# Side-chain changes in a minibinder for a SecC motif-containing protein

The site on this SecC motif-containing protein from Gammaproteobacteria mixes aromatic rings with glutamines and acidic side chains. A 65-residue binder must cover the nonpolar surfaces without stranding polar groups that would otherwise bond to water. All structures and binding effects here are inferred by computation, not observed.

Target: MFCPCGSNLHSNQCCERFINLAANKRVILPTTAEQLMRSRYCAYSLNNAEYIYQTYAKASQKQQSIADIEEWAQQCKWVKLTVYSQTNSTGNECTDDYDYVEFSAFYIQQDTLYEMREKSRFIQELNDDNQLAWRYLDGDIIKHQALTQIKRNDPCPCYQLNDNNGQQKSKKIKKYKHCCGR

Starting binder: QPFIPFPYANLEEGIEFLRTQIRELEEQLRRSDDPEERARIREQLETARRFLERFEERLAALEAQ

Predicted starting complex, target first:
């Protein structure tokens, strides 16, 4: 199964490594801000509110509720992630200490398809095991808009947004009511 | 633009966004006379108001510490 983040890697070689750790396994941490951001997108799509909470920067965690994160994730069907850029702090003391990732997330809430484009800011912090871990600090929402209202019998947007036109597959496109609109 | 409760990293920003979206949804409701559209807007308002109350309570609790 390909990773929901759109990397074209299998999930067990991509974001699953960070999110679905079995008890007593070593923690595998994202090594870049982009890996962290992609993993948070996947956690939203899997409704893993604990991972989303734990990957906020500590200053931001104080203001978060796992229950609120879970409720929001449950209301949304995540369709596509597009990553546009990552800007690194280089370790040069003349630049800020933040990495940035700009992306668009496409999701459905209450039968409406939305695009949310954000330039997100990330920092490294020591976790409880004294390892440097990437954390989401905050972001500037560049745009957040409704794209279309989806009717029950429309083709599901997930096929249109994730269309890999290089393949001649006979796979039947599901109606919205039988796919993301269930 | 219809409101979608996004979990902002900063409660004050989330509260302001929710207040703005609620005002916009209330205006949309006042202008609408389509029952299906009105029902959708009311559901969006209910969600936004519920999250606003939660965010305001959490912010007040943090400020009391």
């Amino acid at each position: 199964m390909f990773c929901p983040c759109g990397s074209n890697l299998h999930s067990n070689q991509c974001c699953e490594r960070f999110i679905n750790l079995a008890a007593n396994k070593r923690v595998i941490l994202p090594t870049t801000a982009e890996q962290l951001m992609r993993s948070r997108y996947c956690a939203y799509s899997l409704n893993n509110a604990e991972y989303i909470y734990q990957t906020y920067a500590k200053a931001s965690q104080k203001q978060q509720s796992i229950a609120d994160i879970e409720e929001w994730a449950q209301q949304c069907k995540w369709v596509k992630l597009t990553v546009y850029s990552q800007t690194n702090s280089t370790g040069n003391e003349c630049t800020d200490d933040y990495d940035y990732v700009e992306f668009s997330a496409f999701y459905i809430q209450q039968d409406t398809l939305y695009e949310m484009r954000e330039k997100s800011r990330f920092i490294q912090e020591l976790n409880d095991d004294n390892q440097l871990a990437w954390r989401y600090l905050d972001g500037d929402i560049i745009k957040h808009q409704a794209l279309t209202q989806i009717k029950r019998n429309d083709p599901c947007p997930c096929y249109q947004l994730n269309d890999n036109n290089g393949q001649q597959k006979s796979k039947k496109i599901k109606k919205y009511k039988h796919c993301c609109g269930r | 633009q219809p409101f979608i409760p996004f979990p902002y990293a900063n409660l004050e920003e989330g509260i302001e966004f929710l207040r703005t979206q609620i005002r916009e949804l209330e205006e949309q409701l006042r202008r609408s006379d389509d029952p299906e559209e009105r029902a959708r807007i009311r559901e969006q308002l209910e969600t936004a108001r519920r999250f606003l109350e939660r965010f305001e309570e959490r912010l007040a609790a943090l400020e009391a510490q």

The binder has an N-terminal loop and two helices. Each variant is compared with its parent, the best design up to that point. Changed residues belong to the binder, and their contact partners to the target.

## Pro5 to Trp, Phe6 to Val, Tyr8 to Arg, Phe51 to Tyr

These changes yield a binder predicted to grip the target far less firmly. In the parent, Pro5, Phe6 and Phe51 all lie against target Trp72, while Tyr8 meets Gln64 and Ile141. The variant has no reliable pose, perhaps because so much nonpolar packing is altered together.

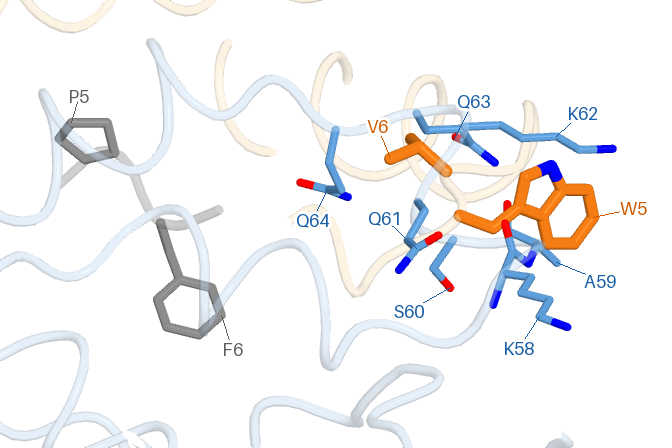
Pro5 to Trp and Phe6 to Val, overlaid on the parent's pose near target Lys58 to Gln64, with old side chains gray, new ones orange and target residues blue. These views use one predicted model apiece and draw its polar contacts as dashes; some don't hold up in repeat predictions, and the text doesn't count them.

## Gln1 to Met, Pro2 to Phe, Pro5 to Val, Arg58 to Gln

This set badly hurts predicted binding. Loop prolines 2 and 5 rest on target Tyr114 and Trp72, and Arg58, in the second helix, pairs with Asp68. No dependable placement emerges; lost loop rigidity and lost charge are both plausible causes.

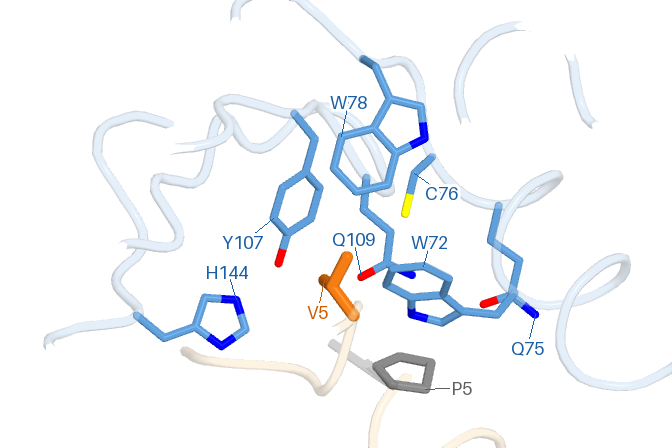
Pro5 to Val near target Trp72, Trp78 and Tyr107.

## Gln44 to Met, Thr47 to Ile

Predicted binding for this variant is on par with that of the parent. In the second helix, Met44 trades a hydrogen bond to target Tyr114 for contact with Gln110, and position 47 only grazes Gln75 either way. Gains and losses may cancel, and the starting design remains the parent.

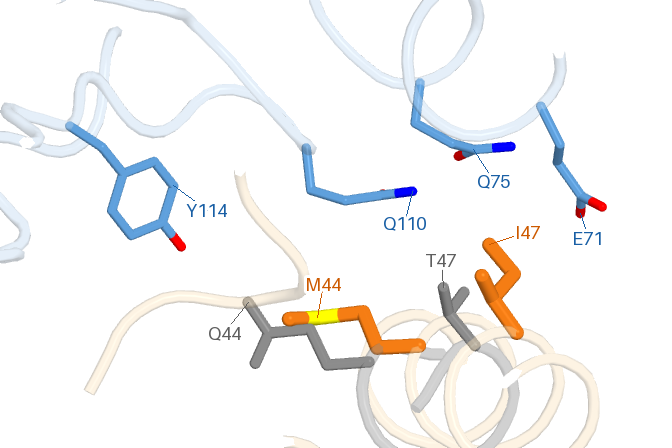
Gln44 to Met and Thr47 to Ile near target Gln75, Gln110 and Tyr114.

## Phe3 to Leu, Ile4 to Leu, Glu43 to Asn, Thr47 to Ile

With these changes, the binder appears in the model to bind more tightly. Position 4 moves from target Tyr107 and His144 to Trp72, whose flat ring suits a leucine. Leu3 and Ile47 remain peripheral, and Asn43 lacks the former hydrogen bond to Gln110. No single change can be credited, and all four are kept.

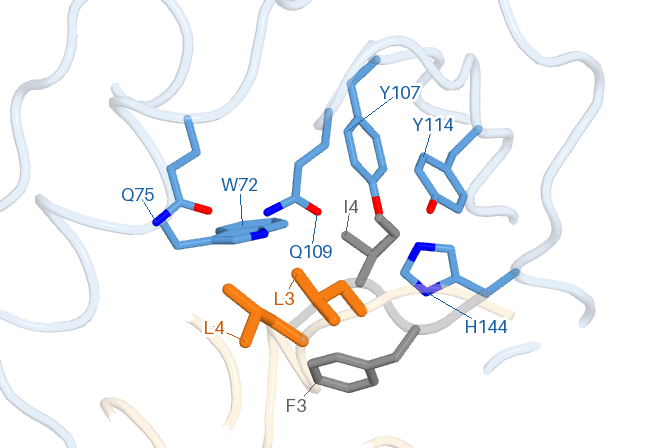
Ile4 to Leu and Phe3 to Leu near target Trp72, Tyr107 and His144.

## Pro2 to Gly, Glu36 to Asp

Engineered into the parent, this pair tightens predicted binding. Gly2 gives up proline's packing against target His144, and position 36 stays off the interface. Binder Arg40 gains a hydrogen bond to Gln149, and glycine may let the loop settle more freely. Both changes carry forward.

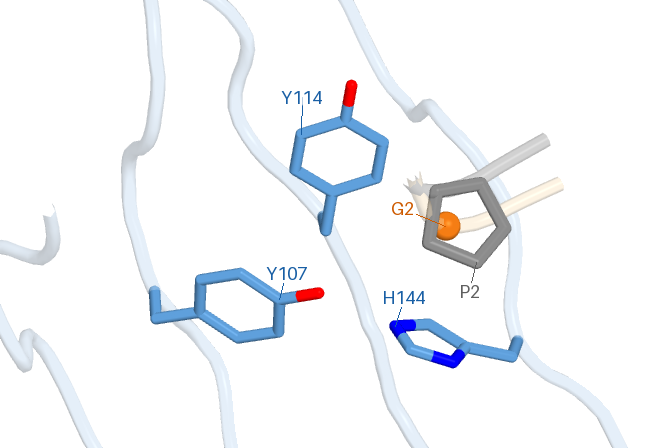
Pro2 to Gly near target Tyr107, Tyr114 and His144.

## Tyr8 to Ser, Ala9 to Arg, Arg58 to Thr

Predicted binding strength is far lower than for the parent. There, Tyr8 hydrogen-bonds to the target's Gln63 backbone, Ala9 nestles against Asp138, and Arg58 pairs with Asp68. The variant cannot be placed reliably; crowding at position 9 or the missing salt bridge could contribute.

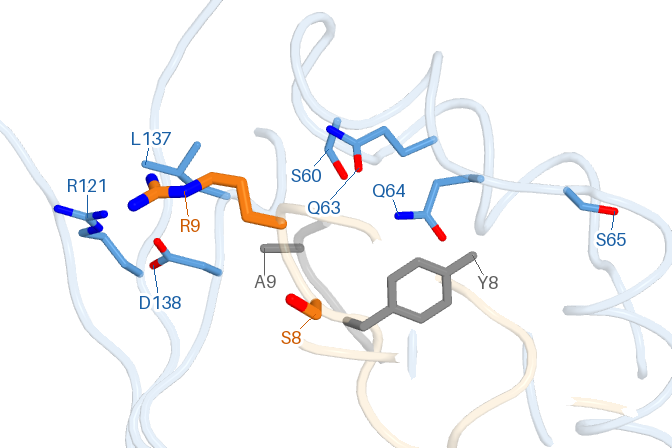
Ala9 to Arg and Tyr8 to Ser, overlaid on the parent's pose near target Ser60, Gln64 and Asp138.

## Tyr8 to Ser, Asn10 to Ser, Phe51 to Tyr, Arg58 to Ala

These changes yield a much weaker predicted grip, with no trustworthy pose. Asn10 only brushes target Gln63, but Phe51 lies against Asp68 and Glu71, where an added hydroxyl may not fit. Ala58 cannot form the Asp68 salt bridge.

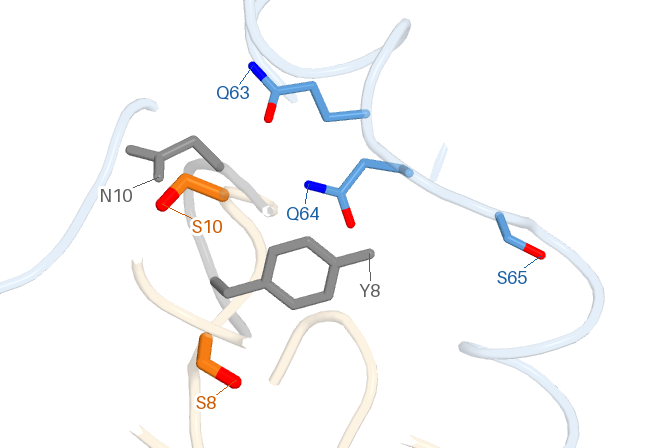
Tyr8 to Ser and Asn10 to Ser, overlaid on the parent's pose near target Gln63, Gln64 and Ser65.

## Phe6 to Trp, Tyr8 to Pro, Glu57 to Ala

This combination helps predicted binding, and the pose shifts. Phe6 lay against target Asp68, Ile69 and Trp72; Trp6 instead sits among Tyr44, Phe103 and Met116 and hydrogen-bonds to Glu118. An indole suits such a spot, offering both a broad nonpolar face and an NH donor.

Pro8 loses tyrosine's contacts with Gln63 and Gln64, which are evidently dispensable here, and position 57 remains off the interface. Trp6 is the likeliest contributor, though it is not tested alone. This variant becomes the parent.

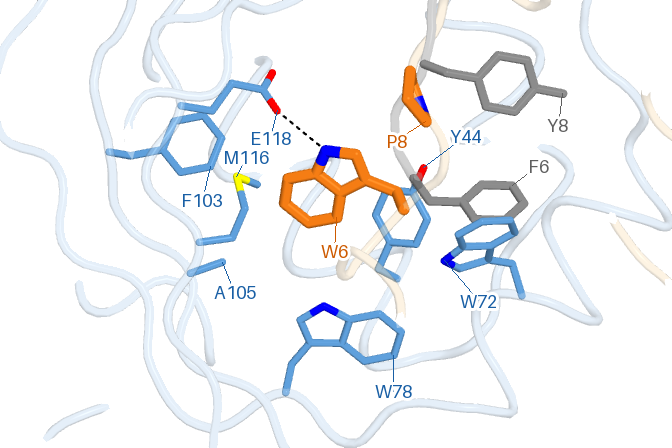
Phe6 to Trp and Tyr8 to Pro, with target Tyr44, Phe103, Met116 and Glu118.

## Glu16 to Ala, Gln21 to Leu, Leu59 to His

This variant's computed binding is stronger than the parent's. None of these helical positions consistently touches the target, before or after. Binder Gln44 gains a hydrogen bond to Gln109, but the contacts otherwise leave the result unexplained. All three changes are retained.

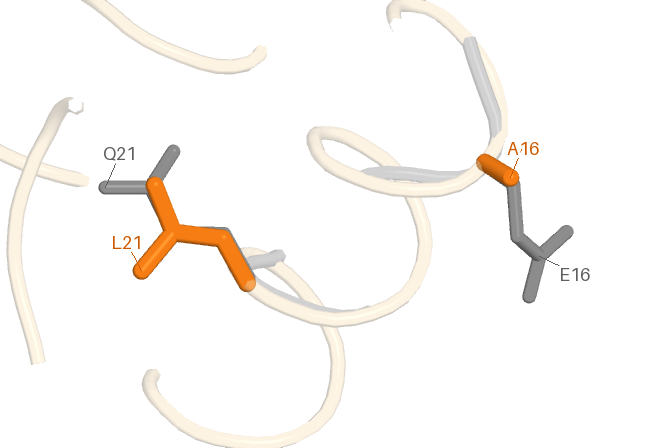
Glu16 to Ala and Gln21 to Leu, with no target residue near enough to draw.

## Gln1 to Trp, Pro7 to Gln, Ala9 to Ser

With these loop changes, the modelled binder appears to bind far less tightly and finds no convincing pose. In the parent, Gln1 skims target Tyr114, Pro7 rests on Trp72, and Ala9 meets Gln64 and Asp138. A flexible, polar glutamine may substitute poorly for proline against an aromatic ring.

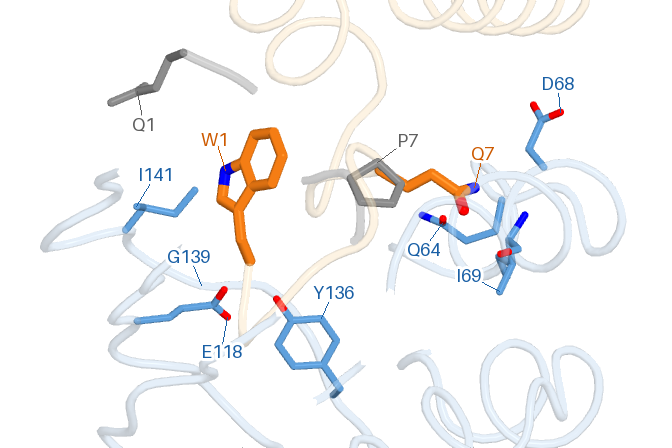
Gln1 to Trp and Pro7 to Gln, overlaid on the parent's pose near target Asp68, Ile69 and Tyr136.

## Leu11 to Pro, Gln44 to Met, Ile47 to Thr

Introduced into the parent, these changes loosen predicted binding. Pro11, in the first helix, still touches target Gln63 but loses the backbone hydrogen bond, consistent with proline having no NH. Met44 keeps contact with Gln109 without bonding to it, and Thr47 still meets Gln75. The lost hydrogen bonds may account for the decline.

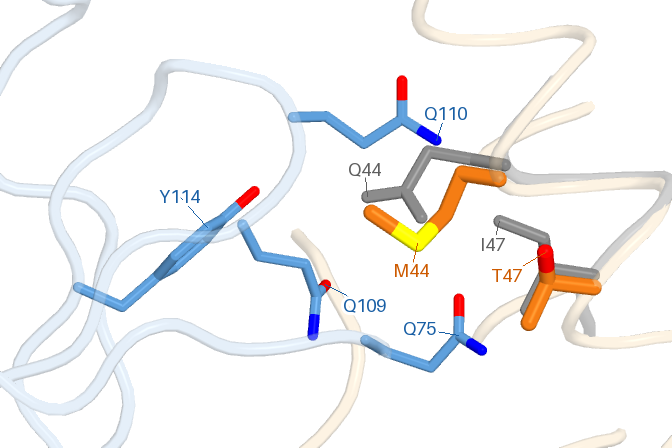
Gln44 to Met and Ile47 to Thr near target Gln75, Gln109 and Gln110.

## Pro5 to Ala, Pro7 to Glu

Modelled binding strength seems far below the parent's, and the pose is different. Position 5 leaves target Trp78, Tyr107 and Met116 for Tyr44 and Tyr56. Position 7 leaves Trp72 and forms hydrogen bonds with Gln64, Tyr136 and Gly139. These new bonds apparently cannot compensate, suggesting that the prolines hold the loop against its aromatic partners.

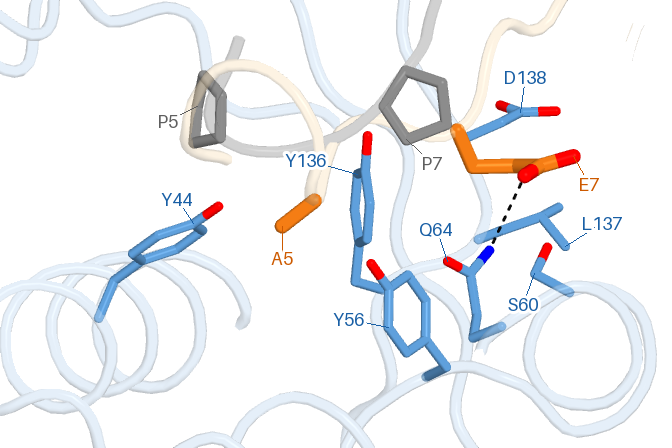
Pro7 to Glu and Pro5 to Ala, with the parent overlaid on the new pose near target Tyr44, Tyr56, Gln64 and Tyr136.

## Leu18 to Gly, Phe51 to Trp, Phe55 to Met, Arg58 to Val

This set yields a binder predicted to hold the target far less firmly, in no well-defined position. The parent's Leu18, Phe51 and Phe55 converge from both helices on target Trp72. Reshaping that cluster probably costs packing, glycine may destabilize the first helix, and valine cannot pair with Asp68.

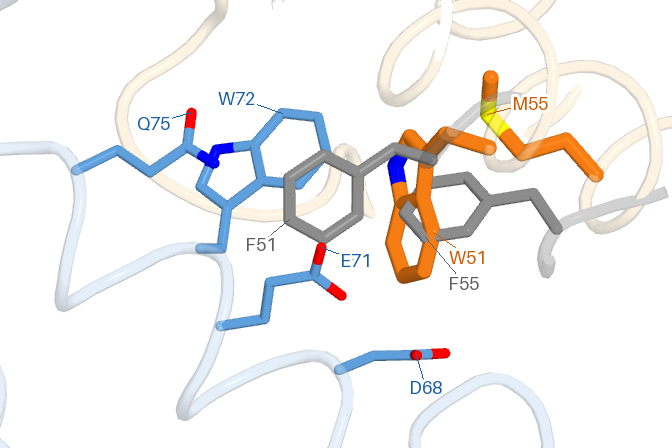
Phe51 to Trp and Phe55 to Met near target Asp68, Glu71 and Trp72.

## Asn43 to Asp, Phe51 to Trp, Arg58 to Gln

These changes sharply hurt predicted binding. Trp51 adds a hydrogen bond to target Gln75, but binder Phe17 and Leu18 lose Trp72, perhaps displaced by the larger ring. Asp43 loses the bond to Gln110. Gln58 still bonds to the Gln63 backbone but forfeits the Asp68 salt bridge.

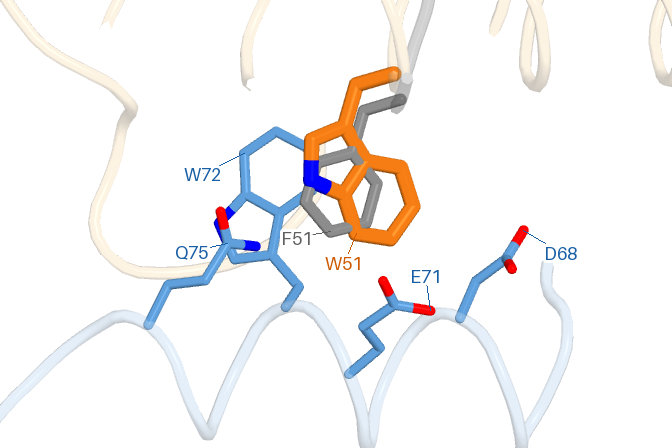
Phe51 to Trp near target Asp68, Glu71, Trp72 and Gln75.

## Gly2 to Leu, Leu3 to Gly, Leu4 to Tyr

Binding for this variant is computed to be much weaker than for the parent. Leu2 lacks glycine's backbone bond to target Tyr114. Gly3 loses leucine's packing against Trp72, Gln75 and Gln109, along with backbone bonds to Tyr107, Gln109 and His144. Tyr4 keeps the earlier contacts and adds Met116, so the cost probably lies at positions 2 and 3.

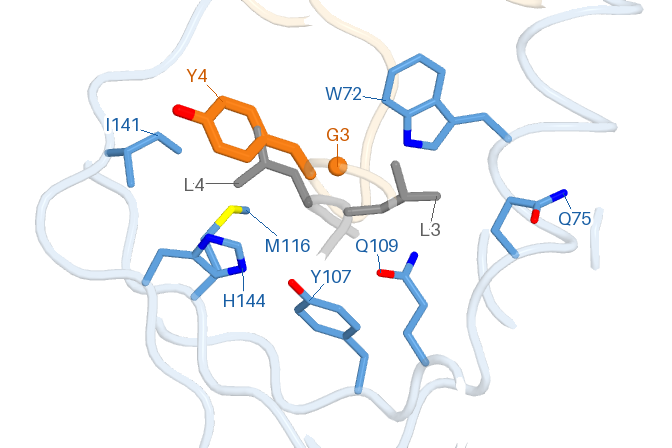
Leu4 to Tyr and Leu3 to Gly near target Trp72, Tyr107, Gln109 and His144.

## The final design and what the target favors

The best design overall is the variant that introduces Ala16, Leu21 and His59. It is predicted to bind far better than the starting design, with a confidently modelled interface.

Final binder: QGLLPWPPANLEEGIAFLRTLIRELEEQLRRSDDPDERARIRNQLEIARRFLERFEARHAALEAQ

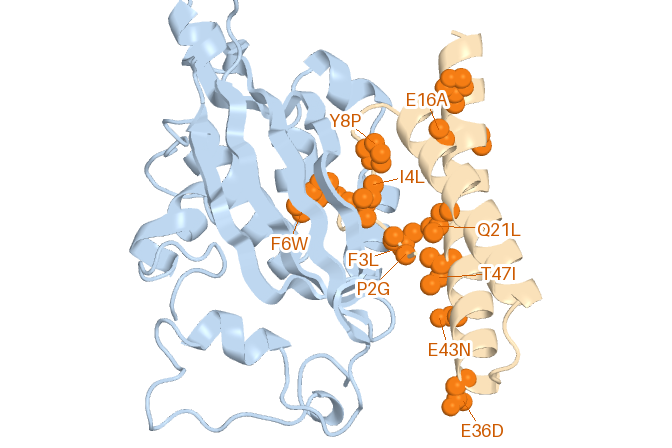
The final complex, with the target pale blue, the binder pale orange and side chains that differ from the start as orange spheres.

The predictions favor a closely fitted binder loop: glycine at 2, leucines at 3 and 4, prolines at 5 and 7, and a small residue at 9. At 6 they favor tryptophan, which meets nonpolar target residues while bonding to Glu118.

From the binder's helices, they favor Phe17, Leu18, Phe51 and Phe55 around target Trp72, and Arg54 and Arg58 opposite the acidic patch of Asp68 and Glu71. Hydrogen bonds from Asn43, Gln44 and the Leu11 backbone engage the target's glutamines.

They disfavor replacing Pro5, Pro7 or Arg58, enlarging Phe51, stripping the Leu3 side chain, or placing proline at 11. Each is tested only alongside other changes, so these cautions apply most securely to the combinations tried.